Side-chain replacements in a minibinder against inosine monophosphate dehydrogenase

The target, from gammaproteobacterial inosine monophosphate dehydrogenase: MSGVGDYLVAEPVTITADADVYAAVHLILSNQVSGIVVVDHNGMLLGMLSELDCLRAMVTSVYNGGEPGGALVGDIMIKNVVVNRSDENILEVASSMLNDSHRRRPVLDKQGRLTGQITCRQILKAVTKYKE

The starting 74-residue minibinder: SESERLKTKIEMLKIMFRQAEDKYSKVIKALEKAEEENDEEGVKRTRRKAEYFEILLKLINNIIPRYEEELASQ

Here is the predicted structure of the unmutated complex.
Amino acid sequence: MSGVGDYLVAEPVTITADADVYAAVHLILSNQVSGIVVVDHNGMLLGMLSELDCLRAMVTSVYNGGEPGGALVGDIMIKNVVVNRSDENILEVASSMLNDSHRRRPVLDKQGRLTGQITCRQILKAVTKYKE
Amino acid sequence: SESERLKTKIEMLKIMFRQAEDKYSKVIKALEKAEEENDEEGVKRTRRKAEYFEILLKLINNIIPRYEEELASQ
């Protein structure tokens, strides 16, 4: 039985918590992604940040009459992130994702370092390969 | 309904885009004026503002088509 690690999506786009929203949006746009993973300097997961989170932060700053500025990634990121480990059984992960509103999850090693991400599309590939 | 929530989100994004465009236009005029007057601090400040609005407009334009495609699939 293959583990989650065999079905990882390409390396997730990452950023540090001390970066600003301007840098985060540049990464989102240049990499054509809808969200990025926030890590510390050791590659440990801190949170996730979506294009909508960035938009909310930027619009709030502009409409409150302040100077447009870079809110810090660490201040606007989502901290309660559902994750998986690379050695988890792919079918068990599939069952868990059916009860979850999130379409993707970061994948961590035993030390908590980010190793990739898994999506519902990759889960479907794993299940269909099982039939062959 | 999911369709009506999505239409509302798209409408709100379009309103945000137009408001950001309006503010951007004013920032560009302020930048041009600061340049004409050789106001070096004014140029730095307004250029930073212009870059902020440029990226904000790009972000909104990246999101709207994604939601419109989702709505069309209803």

The site was a mostly helical target surface, with nonpolar V25, L52, L55, M58 and V62 alongside aromatic Y22, acidic E51 and a loop at E67 to G69. The binder covered it mainly with helix 2, with some help from helix 1. All structures and binding effects here were computed rather than measured.

The first step was L59->I in binder helix 2, which on its own appeared to disfavor predicted binding strongly. The leucine had sat against target V25, E51, C54 and L55, and with isoleucine the binder could not be placed reliably. Isoleucine is just as large and greasy but branches nearer the backbone, so shape probably mattered here.

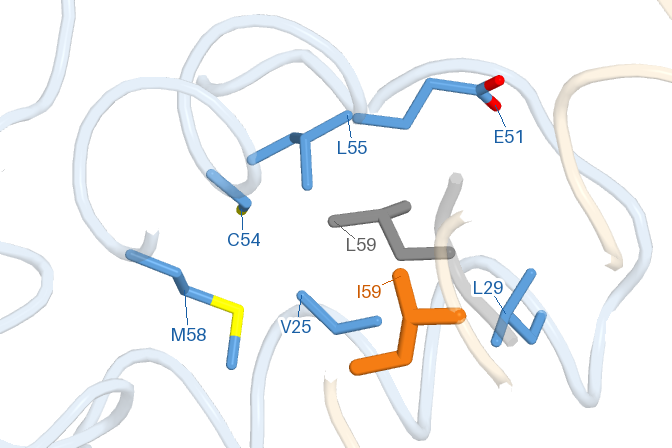
L59->I near target V25, C54 and L55, with the old side chain gray, the new one orange and target residues blue. These views use one predicted model apiece and draw its polar contacts as dashes; the text follows the consensus of the predictions, so the two can differ.

After Q19->H, I60->E and R66->Q, predicted affinity stood far below that of the working design. Binder Q19, in helix 1, had hydrogen-bonded to target Y63, while I60 had touched target L55 and R66 had formed a salt bridge with target E51. No dependable complex emerged. An acid beside a leucine and a lost charge pair could both have hurt, but neither was isolated.

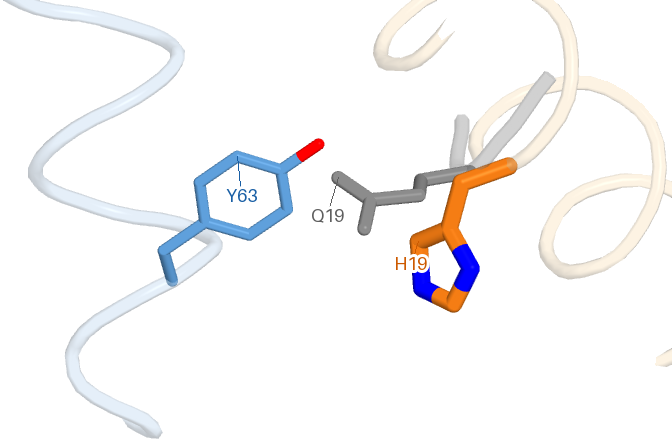
Q19->H beside target Y63, overlaid on the earlier pose.

Where I63->M was made in helix 2, the binder's modelled affinity was roughly preserved. Flexible, nonpolar methionine covered target E51, L52 and L55 as isoleucine had. Elsewhere, binder M16 reached target L55, while binder L59 and N62 lost contacts with target E51. The working design kept I63.

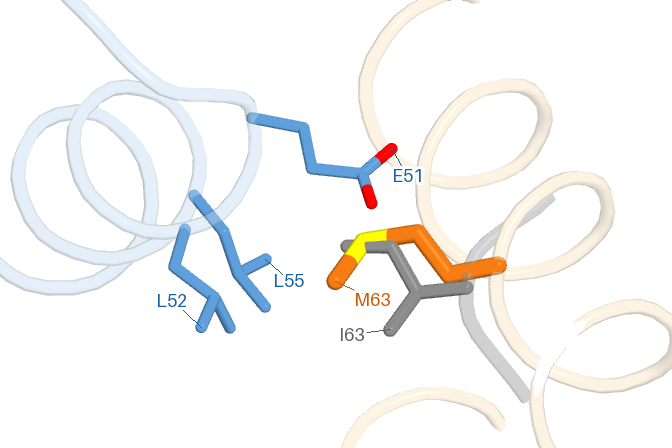
I63->M against target E51, L52 and L55.

E51->D, K58->N and L59->E in the binder produced much looser predicted binding. The binder's own E51 had rested on target Y22, and K58 had only grazed target L29. The variant had no trustworthy placement. A carboxylate in the largely nonpolar spot held by binder L59 was the likeliest cause, though the other replacements may have contributed.

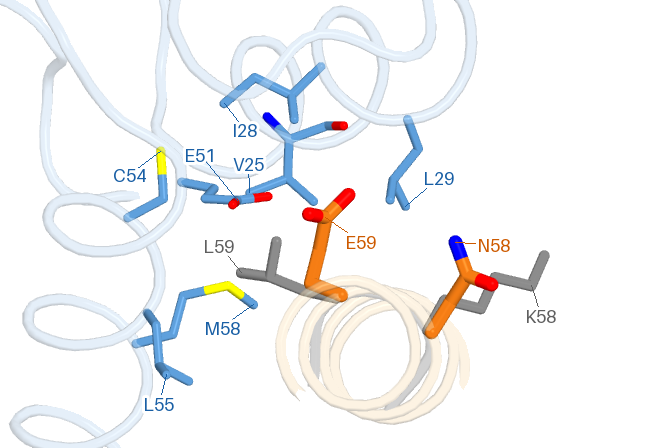
L59->E and K58->N on the earlier pose, near target V25, L29 and L55.

With R66->K, the binder was predicted to hold the target about as firmly. Lysine kept the salt bridge from this late helix 2 position to target E51, suggesting that either positive side chain could serve. Binder I55 also picked up target M58, but the replacement was not carried forward.

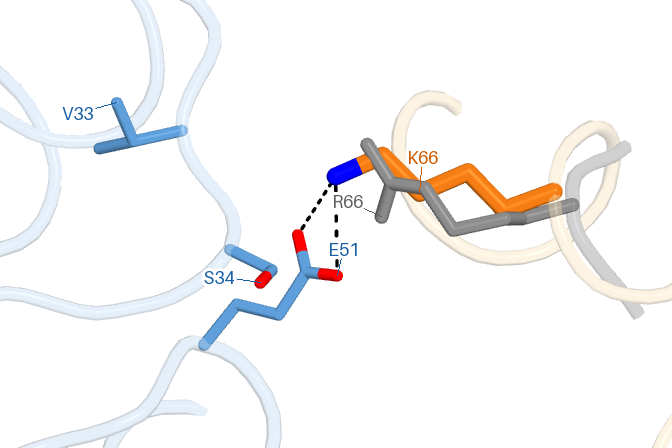
R66->K with target V33, S34 and E51.

The computed effect of Y52->I, L59->H and I63->H on binding was severely detrimental. Binder Y52 had spread over target M58, V62, P68 and G69. This step removed that ring and put polar imidazoles at two aliphatic positions. With no credible complex to inspect, the damage could not be apportioned.

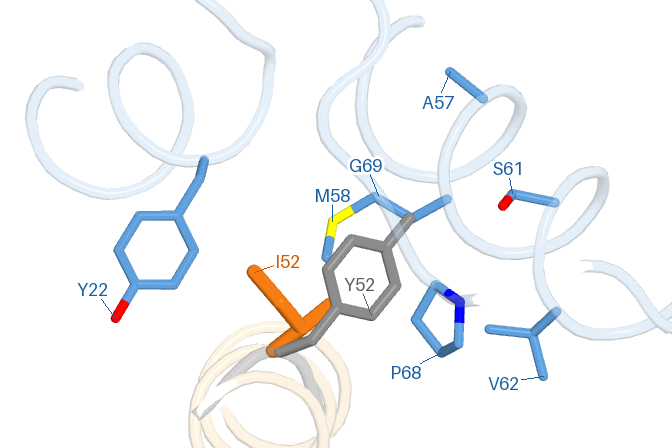
Y52->I on the earlier pose, among target M58, V62, P68 and G69.

Taken together, Q19->L, K49->N and I63->Y appeared to disfavor modelled binding heavily. Leucine could not make binder Q19's side-chain hydrogen bond, and asparagine lacked the charge that had paired binder K49 with target E67. Tyrosine may also have crowded target L52 and L55, although no reliable structure was available to show it.

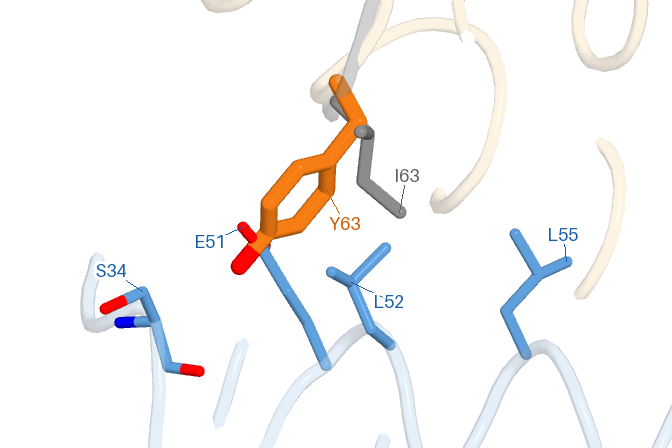
I63->Y on the earlier pose, beside target E51, L52 and L55.

Expected affinity after L59->W stood far below that of the working design, and the binder found no convincing position. Tryptophan offers plenty of nonpolar surface, but its rigid double ring probably did not fit where leucine had nestled between target V25, C54 and L55.

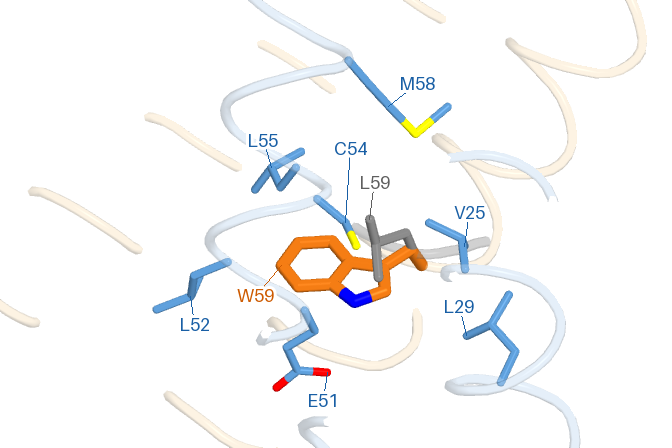
L59->W overlaid on the earlier pose, with target V25, C54, L55 and M58.

Where R45->F, I55->V and L59->G were made, predicted affinity fell steeply. Binder R45 had had no lasting target contact, whereas I55 had lain against target Y22, V25 and H26. The new arrangement was uncertain. Glycine removes the leucine side chain and tends to weaken helices, making it a plausible but unproven culprit.

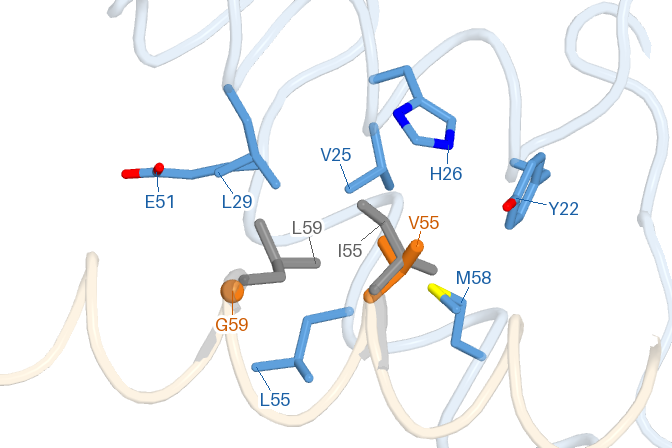
L59->G and I55->V on the earlier pose, near target Y22, V25 and L55.

L59->K in the binder produced far looser computed binding, with no well-defined complex. Lysine has a long hydrocarbon stem, but it ends in a charge that is costly to bury and lacks leucine's fork. Both differences presumably suited the patch around target V25 and L55 poorly.

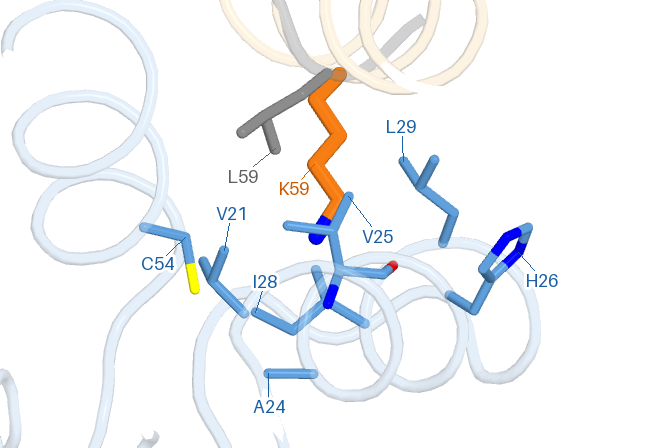
L59->K on the earlier pose, with target V25, I28, L29 and C54.

With E51->V, N62->H and I63->K, the binder was predicted to hold the target much less firmly. Binder N62 had touched target L29 and hydrogen-bonded to target E51, but the variant's contacts could not be established. Lysine might have paired with that acid, yet it also brought charge to where binder I63 had met target L52 and L55. The starting sequence remained the working design.

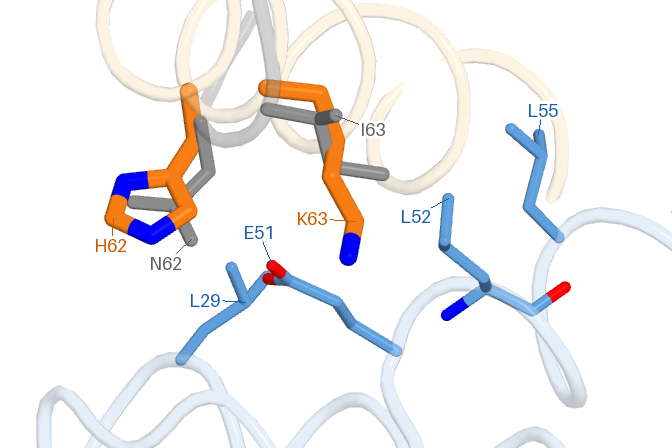
I63->K and N62->H on the earlier pose, by target L29, E51, L52 and L55.

The predicted effect of N62->H alone was favorable, and it entered the working design. Histidine kept the contact with target L29 and the hydrogen bond to target E51, while reaching target Q32 and hydrogen-bonding to the backbone of target V33. A ring with two nitrogens seemed well suited to this partly polar edge, even though binder K23 lost target V62 and binder L59 lost target E51. The previous step's loss therefore probably involved its other replacements.

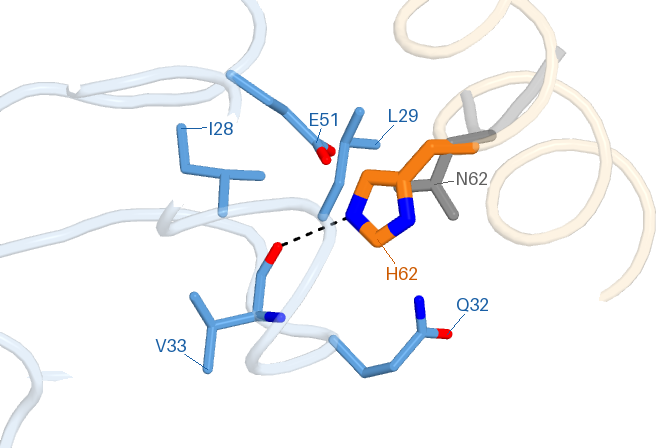
N62->H among target I28, L29, Q32, V33 and E51.

Taken on its own, I55->V appeared to favor modelled binding and was also kept. The binder's valine, one carbon smaller, still met target Y22, V25 and M58 but no longer H26. It may have fitted that nonpolar surface more comfortably, though the contacts alone did not explain the gain.

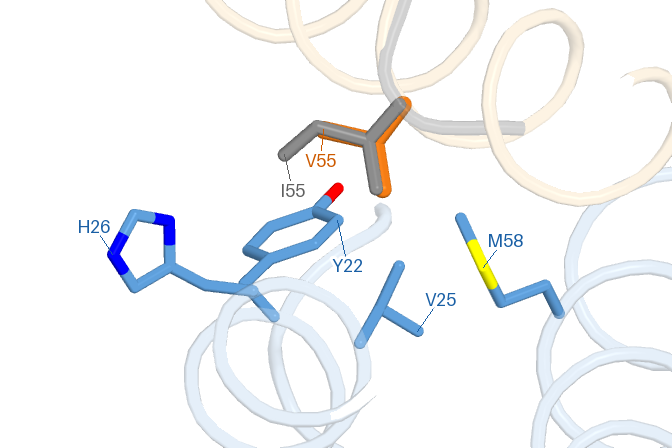
I55->V with target Y22, V25, H26 and M58.

Predicted affinity after Q19->L, R48->H and V55->A stood far below that of the working design. Binder positions 19 and 48 made only glancing contacts before and after. Alanine kept target Y22 but lost V25 and M58, and binder H62 lost a contact with target I28. New contacts from binder Y52 to target G69 and F53 to target V62 evidently did not compensate. Position 55 had probably become too small, although alanine was not tried alone.

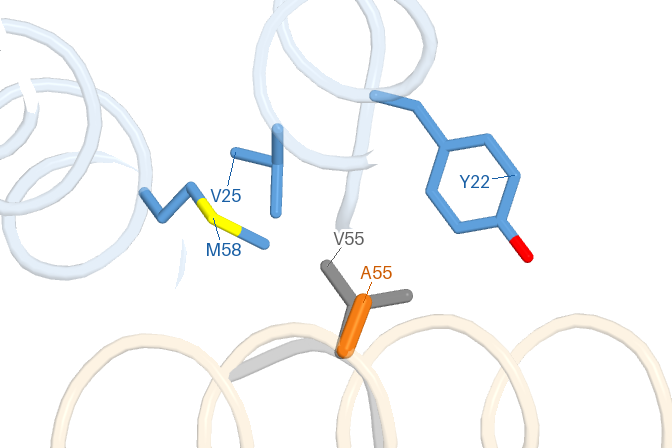
V55->A facing target Y22, V25 and M58.

Where Y52->F was made in the binder, computed affinity was essentially preserved. Removing the hydroxyl cost a hydrogen bond to the backbone of target M58, but the ring stayed on target M58, V62 and P68 and added Y22. The ring thus seemed more important than the hydroxyl. The working design was unchanged.

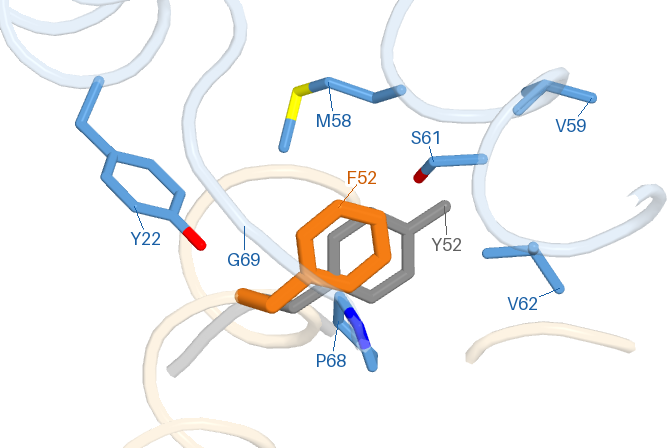
Y52->F beside target Y22, M58, V62 and P68.

K44->R in the binder produced about equivalent predicted binding and was not kept. Neither side chain engaged the target consistently from this part of helix 2, and the charge stayed the same.

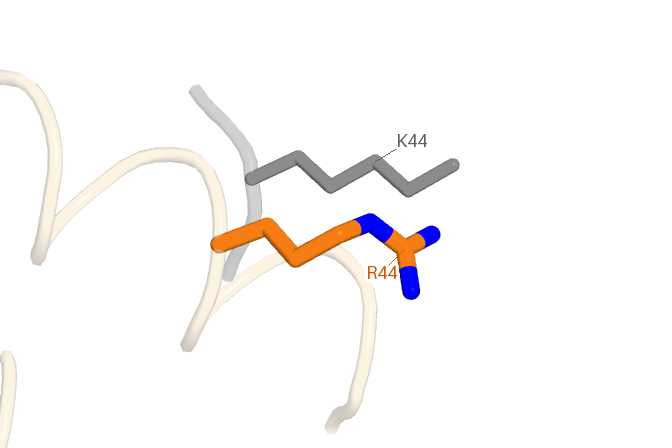
K44->R, with no target residue near enough to draw.

With K49->M, E51->Y and Y52->F, the binder was predicted to hold the target more firmly, and all three joined the working design. Binder K49 had by then no persistent contact, whereas methionine lay against target E67. Binder Y51 settled on target Y22, which the glutamate had only brushed, and F52 spanned target Y22, M58, S61, V62, P68 and G69. Since Y52->F alone had been neutral, the gain probably needed the added packing at 49 or 51, perhaps in concert with the phenylalanine.

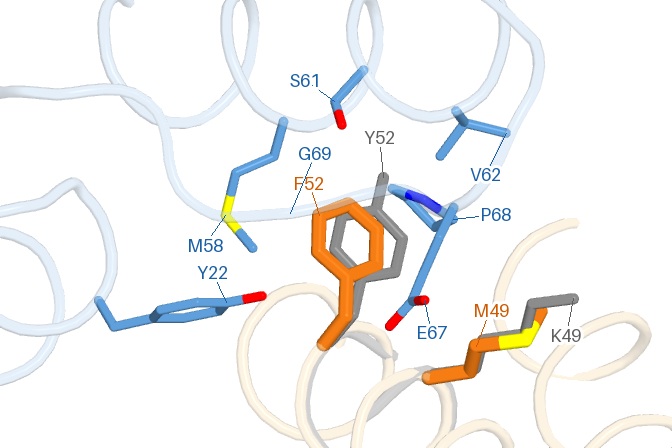
Y52->F and K49->M with target Y22, M58, V62, E67 and P68.

The modelled effect of R48->H on binding was about neutral. Binder R48, which now formed a salt bridge with target E67, gave way to a histidine hydrogen-bonded to the backbone of target P68. Binder Y51 also gained a hydrogen bond to target H26. These polar interactions seemed to trade evenly, and R48 stayed.

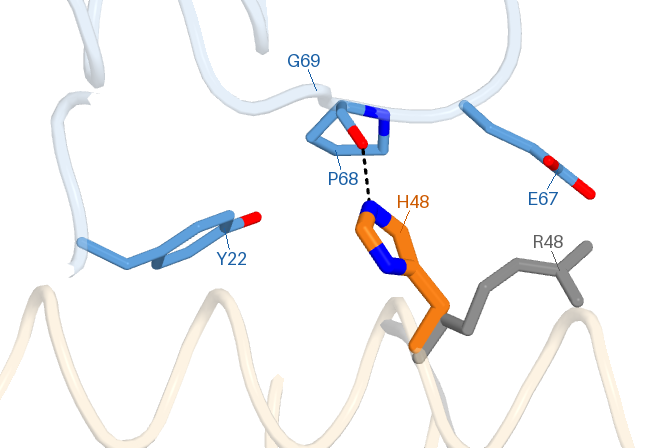
R48->H near target Y22, E67, P68 and G69.

The best design carried K49->M, E51->Y, Y52->F, I55->V and N62->H, and was predicted to bind far better than the start, with a confidently modelled interface: SESERLKTKIEMLKIMFRQAEDKYSKVIKALEKAEEENDEEGVKRTRRMAYFFEVLLKLINHIIPRYEEELASQ

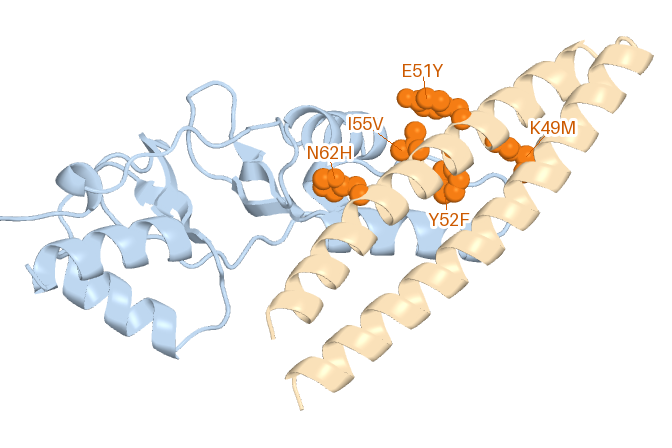
The final complex, with the target pale blue, the binder pale orange and side chains that differ from the start as orange spheres.

For this target, the predictions favored a nonpolar stripe along binder helix 2, centered on leucine at 59 and supported by L56, I60 and either isoleucine or methionine at 63. They favored valine over isoleucine at 55, an aromatic ring at 52 over target M58 and V62, and histidine at 62 to reach target E51 and the V33 backbone. Arginine or lysine at 66 paired with target E51, and binder M49, Y51 and F52 were favored as a set.

The clearest thing to avoid was replacing binder L59, where even isoleucine was predicted to be very costly. Charge at binder 60 or 63, a ring at 63, alanine at 55 and loss of the ring at 52 also looked risky, though each was seen only alongside other replacements.